Mutating a nanobody against a DUF2808 protein

The target was a DUF2808 domain-containing protein from Synechococcus sp., possibly a single domain of it. The site consisted mostly of strands, together with neighboring loops.

Target sequence: MNVFRYMMIALLSLGLFPQPSFSKNLLPNIQEAYANPNSTGTVFSNYYILINIGHGNIEALSMTIPKKLGVINGISVIDEAGNKVEMSYTIDNYLVRLSFDKPVHQENLKIVLKSVKDSNINARSWFFYLSAKLRGESDFIPFGTARINTYD

Starting nanobody: QVQLQESGGGLVQAGGSLRLSCAASGGISDLYGMAWFRQAPGKAREFAAGILLVNGFTDYEDSVKGRFTISRDNAKNTMYLQMNSLKPEDTAVYYCAAADDVDNGGMPDSSVYDYWGKGTQVTVSS

In silico complex, binder last:
């Protein structure tokens, strides 16, 4: 029964070819991420993650939330001009899902985590792990890690 | 207490492949992330690959991208590292690590991992 081993190895090798080497700007990429205000003494801050969409037609985004991050009081997506981009979201078990029912035509999007309550008073880095689902595809594919720093 | 046991290490020629396994047992329901670290003689332990358990998000050290693939079989509570196109520079003891939270310091930061295996030797001959 060595066929399954060879098939697994072949699939893993072949499956890797279309991911990193075939991005061709189909997946988004992270441009910038920050908090404003970025001071740990602030009761609430907005957290921003700027992404370039690439050439893909995104259907959804997935973002993991740090376990110790305080309450997030809403999520919006805006374009470079500050106009809202229509989307829906869910937050469950440290996982944010953003869904775009309509095609996204913007080149850049800013994900806004609204009024985040930082439960720690110390300076630290917050890590958010992002994946995208392109229209016509079944899976979310990791595309980057956002790092948001807060300061004393 | 989470316990981790590595297997699959050994001697392989450059260009060859190995598959490492890490079996996890104990209080594993609270784990957030798992990773492979490696330590060459006389060097610091370094991140090779990591995976988040909630959705399978993966990340890799630049030197192994495209060659190594991390995966997990949730039914067997086992994490794997498929290592292809091995180079002599990949020679190291490989450690499985697990954490309840990887957001403080990030996935590559060894200090965020609470549980460690004993390691398995990988030797790549030229």

Numbering runs sequentially along each chain and follows no antibody scheme. Every structure and outcome below was computed, and none was confirmed by experiment. The binder began with all three recognition loops, CDR1, CDR2 and CDR3, touching the target. Each step made one mutation in the parent, the best design up to that point, and only improvements were carried forward.

Step 1 made G106A in CDR3, where the glycine grazed target F127 and Y129. Much weaker binding was computed for G106A. The variant could not be placed reliably on the target. Possibly the loop had no room for a methyl group, or needed a backbone shape that glycine adopts most easily.

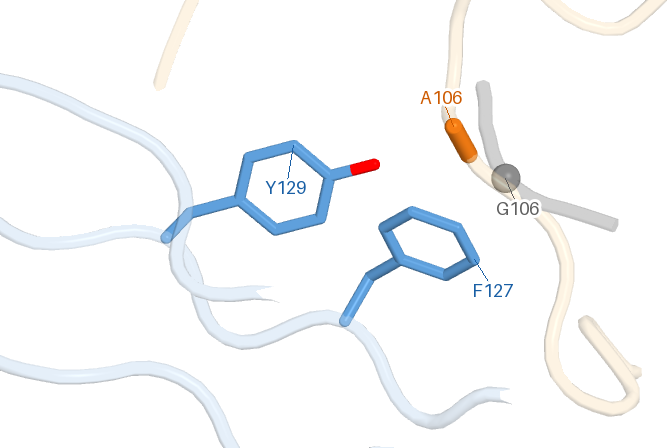
G106A beside target F127 and Y129, with the old residue in gray, the new side chain in orange and target residues in blue. These views use one predicted model apiece and draw its polar contacts as dashes; some don't hold up in repeat predictions, and the text doesn't count them.

Step 2 made N104E, replacing a CDR3 asparagine that rested against target R124. The predicted grip of the variant loosened. No dependable binding arrangement emerged, so contacts could not explain why a negative charge near an arginine failed to help.

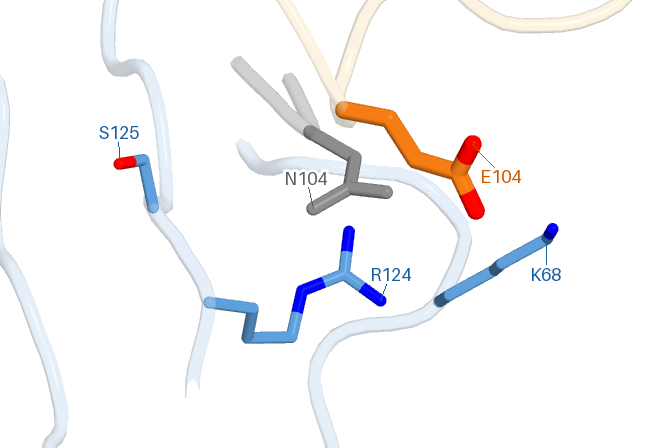
N104E with target K68, R124 and S125.

Step 3 made N55D in CDR2, where the asparagine lay against target L95. The modelled complex was likely far tighter than the parent's, and N55D was kept. The aspartate still touched L95 and added hydrogen bonds to target S62 and T64, while binder Y32 gained contact with T64. A carboxylate readily accepts hydrogen bonds from hydroxyl groups, which may have helped seat CDR2 in this parent.

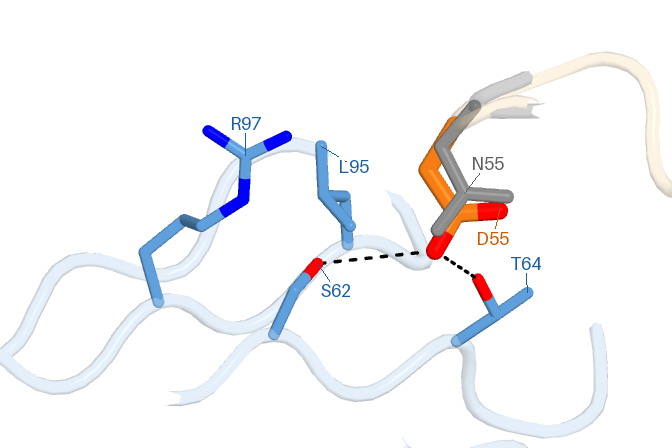
N55D with target S62, T64, L95 and R97.

Step 4 made G33A at a CDR1 position with no persistent target contact. There was reason to expect stronger binding, and N55D/G33A became the parent. The alanine made no steady contact either, but CDR3 gained several: binder V102 met target Y129, binder D103 met target W126, and binder N104 formed a backbone-to-backbone hydrogen bond with target S125. The effect was presumably indirect, perhaps a steadying of the loops.

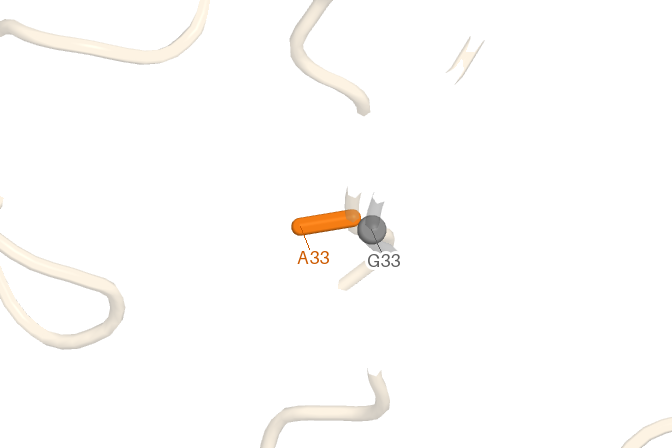
G33A, with no target residue near enough to be drawn.

Step 5 tried N104E in this parent, where the asparagine touched target R124 and bonded to the backbone of target S125 through both its backbone and its side chain. Binding was computed to be weaker. The glutamate stayed against R124 but lost the S125 bonds. Binder D103 also left target W126 and replaced binder D101 in a salt bridge to target K68. An amide can donate a hydrogen bond and a carboxylate cannot, which probably mattered more than the nearby positive charge.

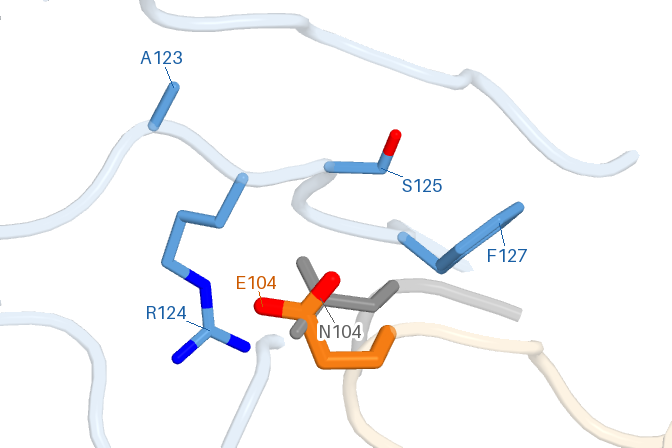
N104E with target A123, R124, S125 and F127.

Step 6 made Y32D in CDR1. The tyrosine lay against target T64, I65 and K67 and hydrogen-bonded to the I65 backbone. The variant's predicted grip loosened greatly. The aspartate retained only K67, and binder D103 shifted from target R124 and W126 toward target P66, K67 and K68. A short acid apparently could not replace the ring's surface and reach, even beside a lysine.

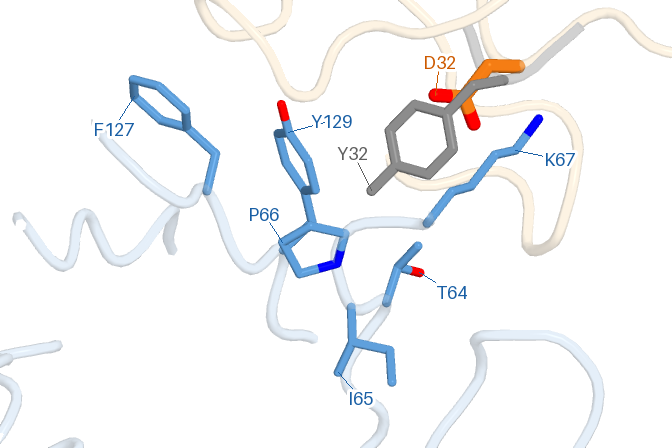
Y32D with target T64, I65, P66, K67 and Y129.

Step 7 made G105S at a CDR3 glycine that only brushed target F127. The modelled complex was likely looser than the parent's. The serine touched F127 just as lightly, and binder D101 gained contact with target K67. These contacts did not explain the decline.

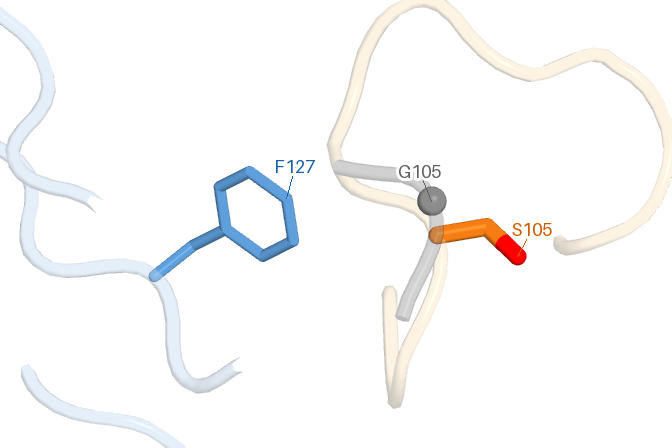
G105S beside target F127.

Step 8 made V102T in CDR3, where the valine leaned on target Y129. Binding was expected to be stronger, and N55D/G33A/V102T became the parent. The threonine formed a hydrogen bond to Y129. Threonine keeps the branched shape of valine but trades a methyl for a hydroxyl, so it probably gave the tyrosine a polar partner within the same space.

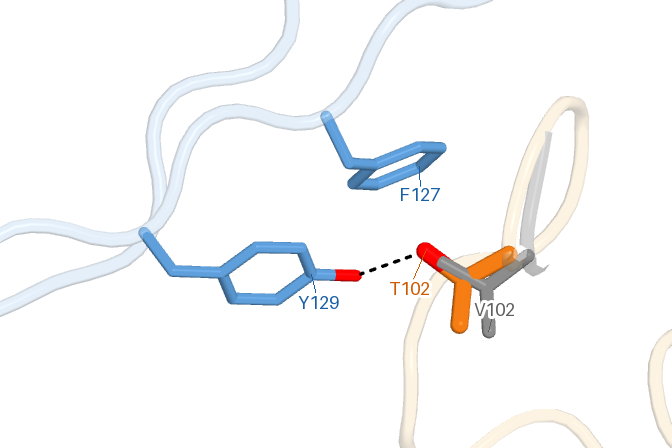
V102T with target F127 and Y129.

Step 9 made Y32A. The tyrosine now touched target T64, K67, Y94 and Y129 and still bonded to the I65 backbone. The computation gave much weaker binding. The alanine scarcely reached K67, and the losses spread: binder D55, D103 and N104 gave up bonds to target S62, R124 and S125, respectively. Together with Y32D, this suggested that the tyrosine helped position the whole interface.

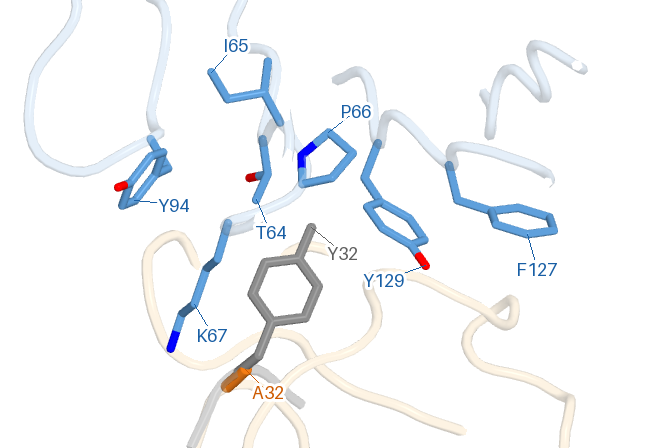
Y32A with target T64, I65, K67, Y94 and Y129.

Step 10 made V54L at a CDR2 valine in contact with target T64. The predicted grip neither tightened nor loosened appreciably, so the parent stood. The longer leucine rested on target Y94 and L95 instead, apparently exchanging one patch for another of similar worth.

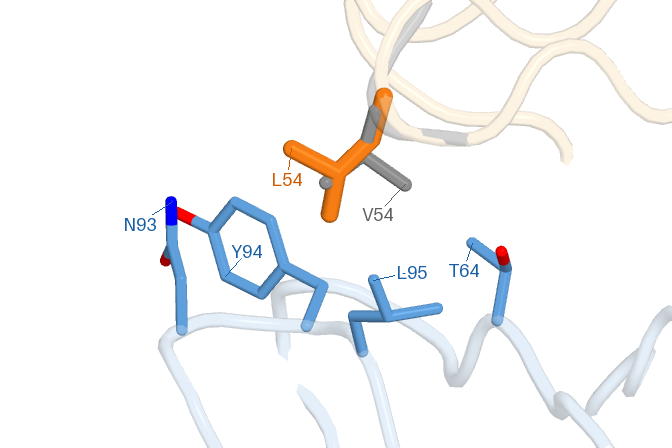
V54L with target T64, N93, Y94 and L95.

Step 11 made the reversion D55N, at the aspartate that bonded to target S62 and T64 and touched L95. The modelled complex was likely about as tight as the parent's, and D55 stayed. The asparagine now made the same contacts, including the hydrogen bonds it had originally lacked. Those bonds therefore seemed more important than charge, and the intervening mutations may have allowed either residue to form them.

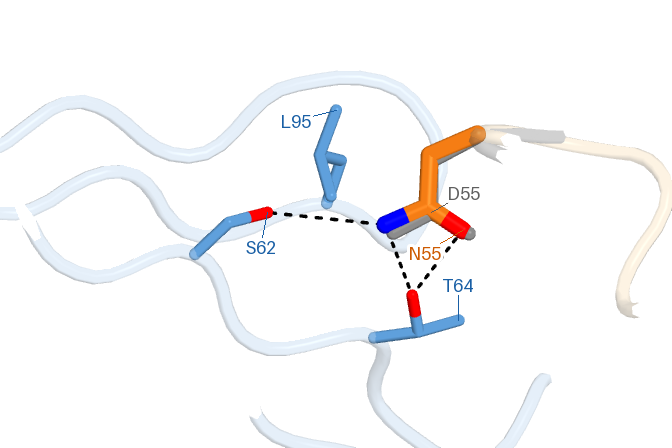
D55N with target S62, T64 and L95, the parent superimposed on the variant's pose.

Step 12 made G105N, again at the glycine that skimmed target F127. There was reason to expect neither stronger nor weaker binding, and the glycine was retained. The asparagine made the same faint contact. Since it is larger than serine, simple crowding was an unlikely explanation for the G105S result.

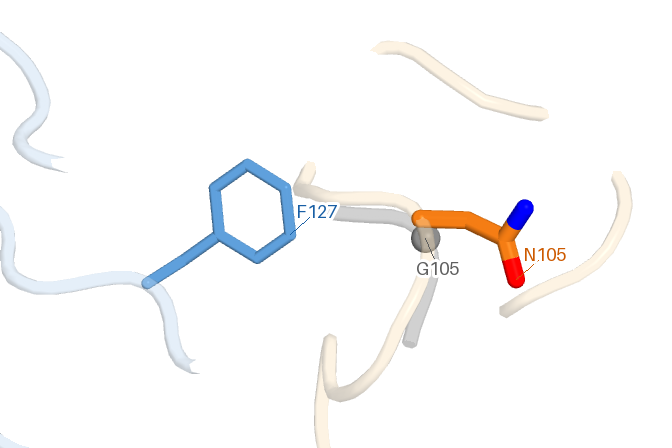
G105N beside target F127.

Step 13 made L52Y in CDR2, where the leucine sat against target T64 and Y129. Far weaker binding was computed for L52Y. The prediction gave no trustworthy placement for the variant. A plausible inference was that the longer, rigid tyrosine did not fit the space that leucine had filled.

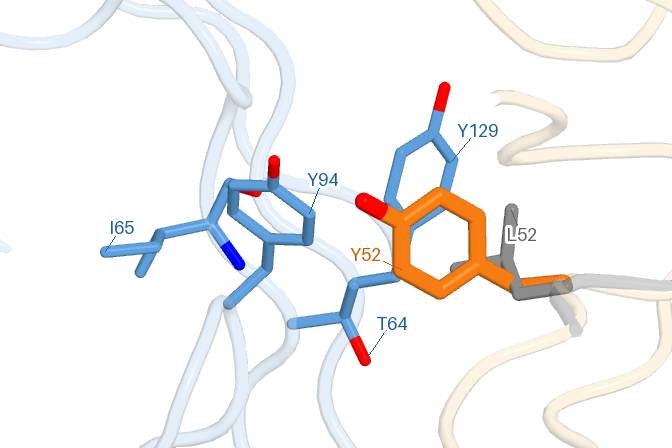
L52Y superimposed on the parent's pose, with target T64, I65, Y94 and Y129.

Step 14 made D100V at a CDR3 residue whose backbone hydrogen-bonded to target K67. The variant's predicted grip was essentially unchanged, and the parent was kept. The valine preserved that bond, although binder D55 lost its bond to target S62. A contact made through the backbone probably placed few demands on the side chain.

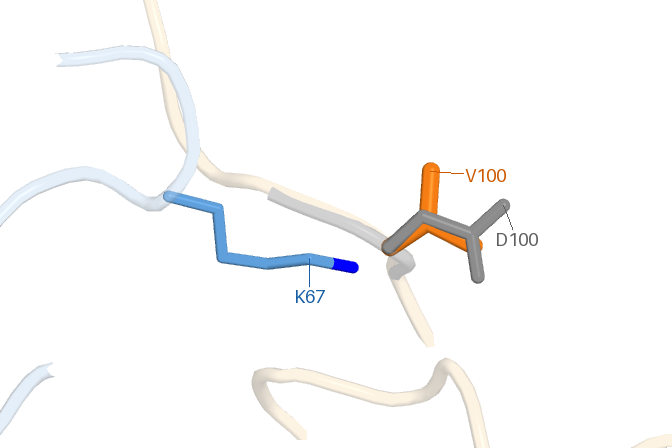
D100V beside target K67.

Step 15 made G106L at the glycine lying lightly against target F127 and Y129. The modelled complex was likely much looser than the parent's. The leucine pressed against F127, but binder D103 lost target W126, and binder N104 lost both target R124 and the backbone-to-backbone bond with target S125. As even alanine had been costly, a side chain here probably disturbed the fit of CDR3 by more than a new contact could repay.

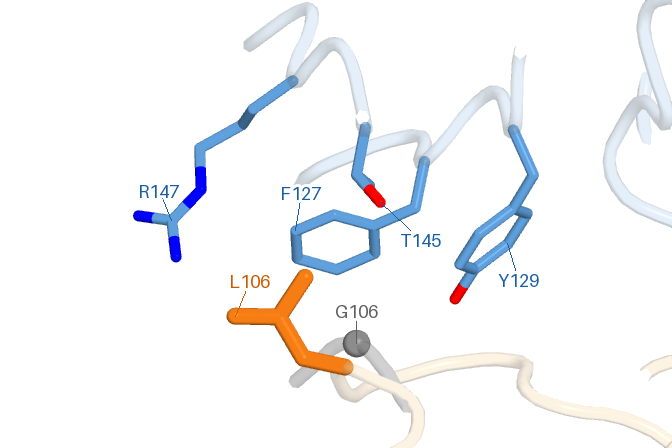
G106L with target F127, Y129, T145 and R147.

Step 16 made F57M in CDR2, where the phenylalanine covered target Y129, L130, P142 and G144. There was reason to expect weaker binding. The methionine kept only Y129 and P142, and binder D55 lost its hydrogen bonds to target S62 and T64. A flat ring seemed to suit this strand surface better than a flexible chain, though both are hydrophobic.

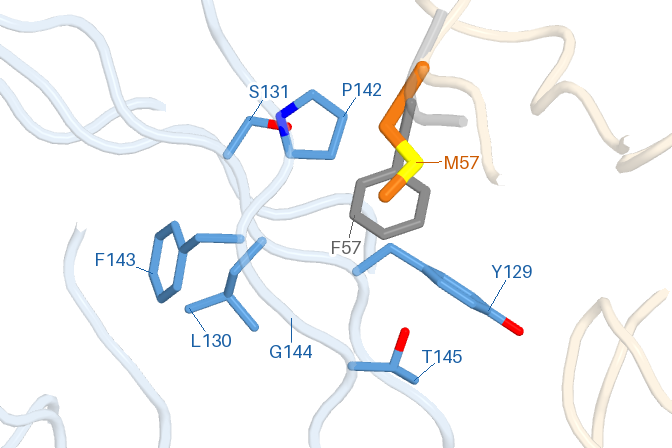
F57M with target Y129, L130, P142 and G144.

The best design overall was G33A/N55D/V102T, which had a confidently modelled interface and was predicted to bind far more tightly than the starting nanobody.

Final sequence: QVQLQESGGGLVQAGGSLRLSCAASGGISDLYAMAWFRQAPGKAREFAAGILLVDGFTDYEDSVKGRFTISRDNAKNTMYLQMNSLKPEDTAVYYCAAADDTDNGGMPDSSVYDYWGKGTQVTVSS

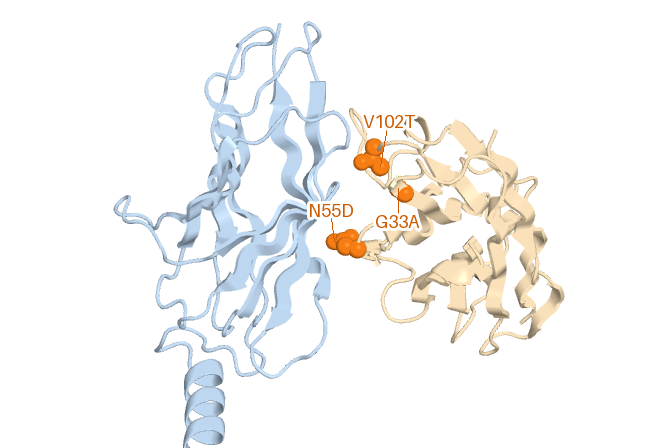
The final complex, with the target in pale blue, the binder in pale orange and the side chains of G33A, N55D and V102T as orange spheres.

Against this target, the predictions favored a binder with tyrosine at 32, leucine at 52 and an aromatic ring at 57, all gathered around target Y129. Polar partners surrounded that center: aspartate at binder position 55 for target S62 and T64, threonine at 102 for target Y129, and asparagine at 104 for the backbone of target S125. Asparagine served as well at 55 once the other mutations were present, and alanine at 33 helped without steady contact. Binder D101 and D103 formed salt bridges with target K68 and R124, and binder M107 held target Y129, though none of these was varied.

Binder positions 54 and 100 tolerated the replacements tried, while 105 accepted asparagine but not serine. The predictions argued against shrinking binder Y32, putting a bulky ring at 52, removing the ring at 57, placing glutamate at 104 merely because an arginine lay nearby, or adding a side chain to G106.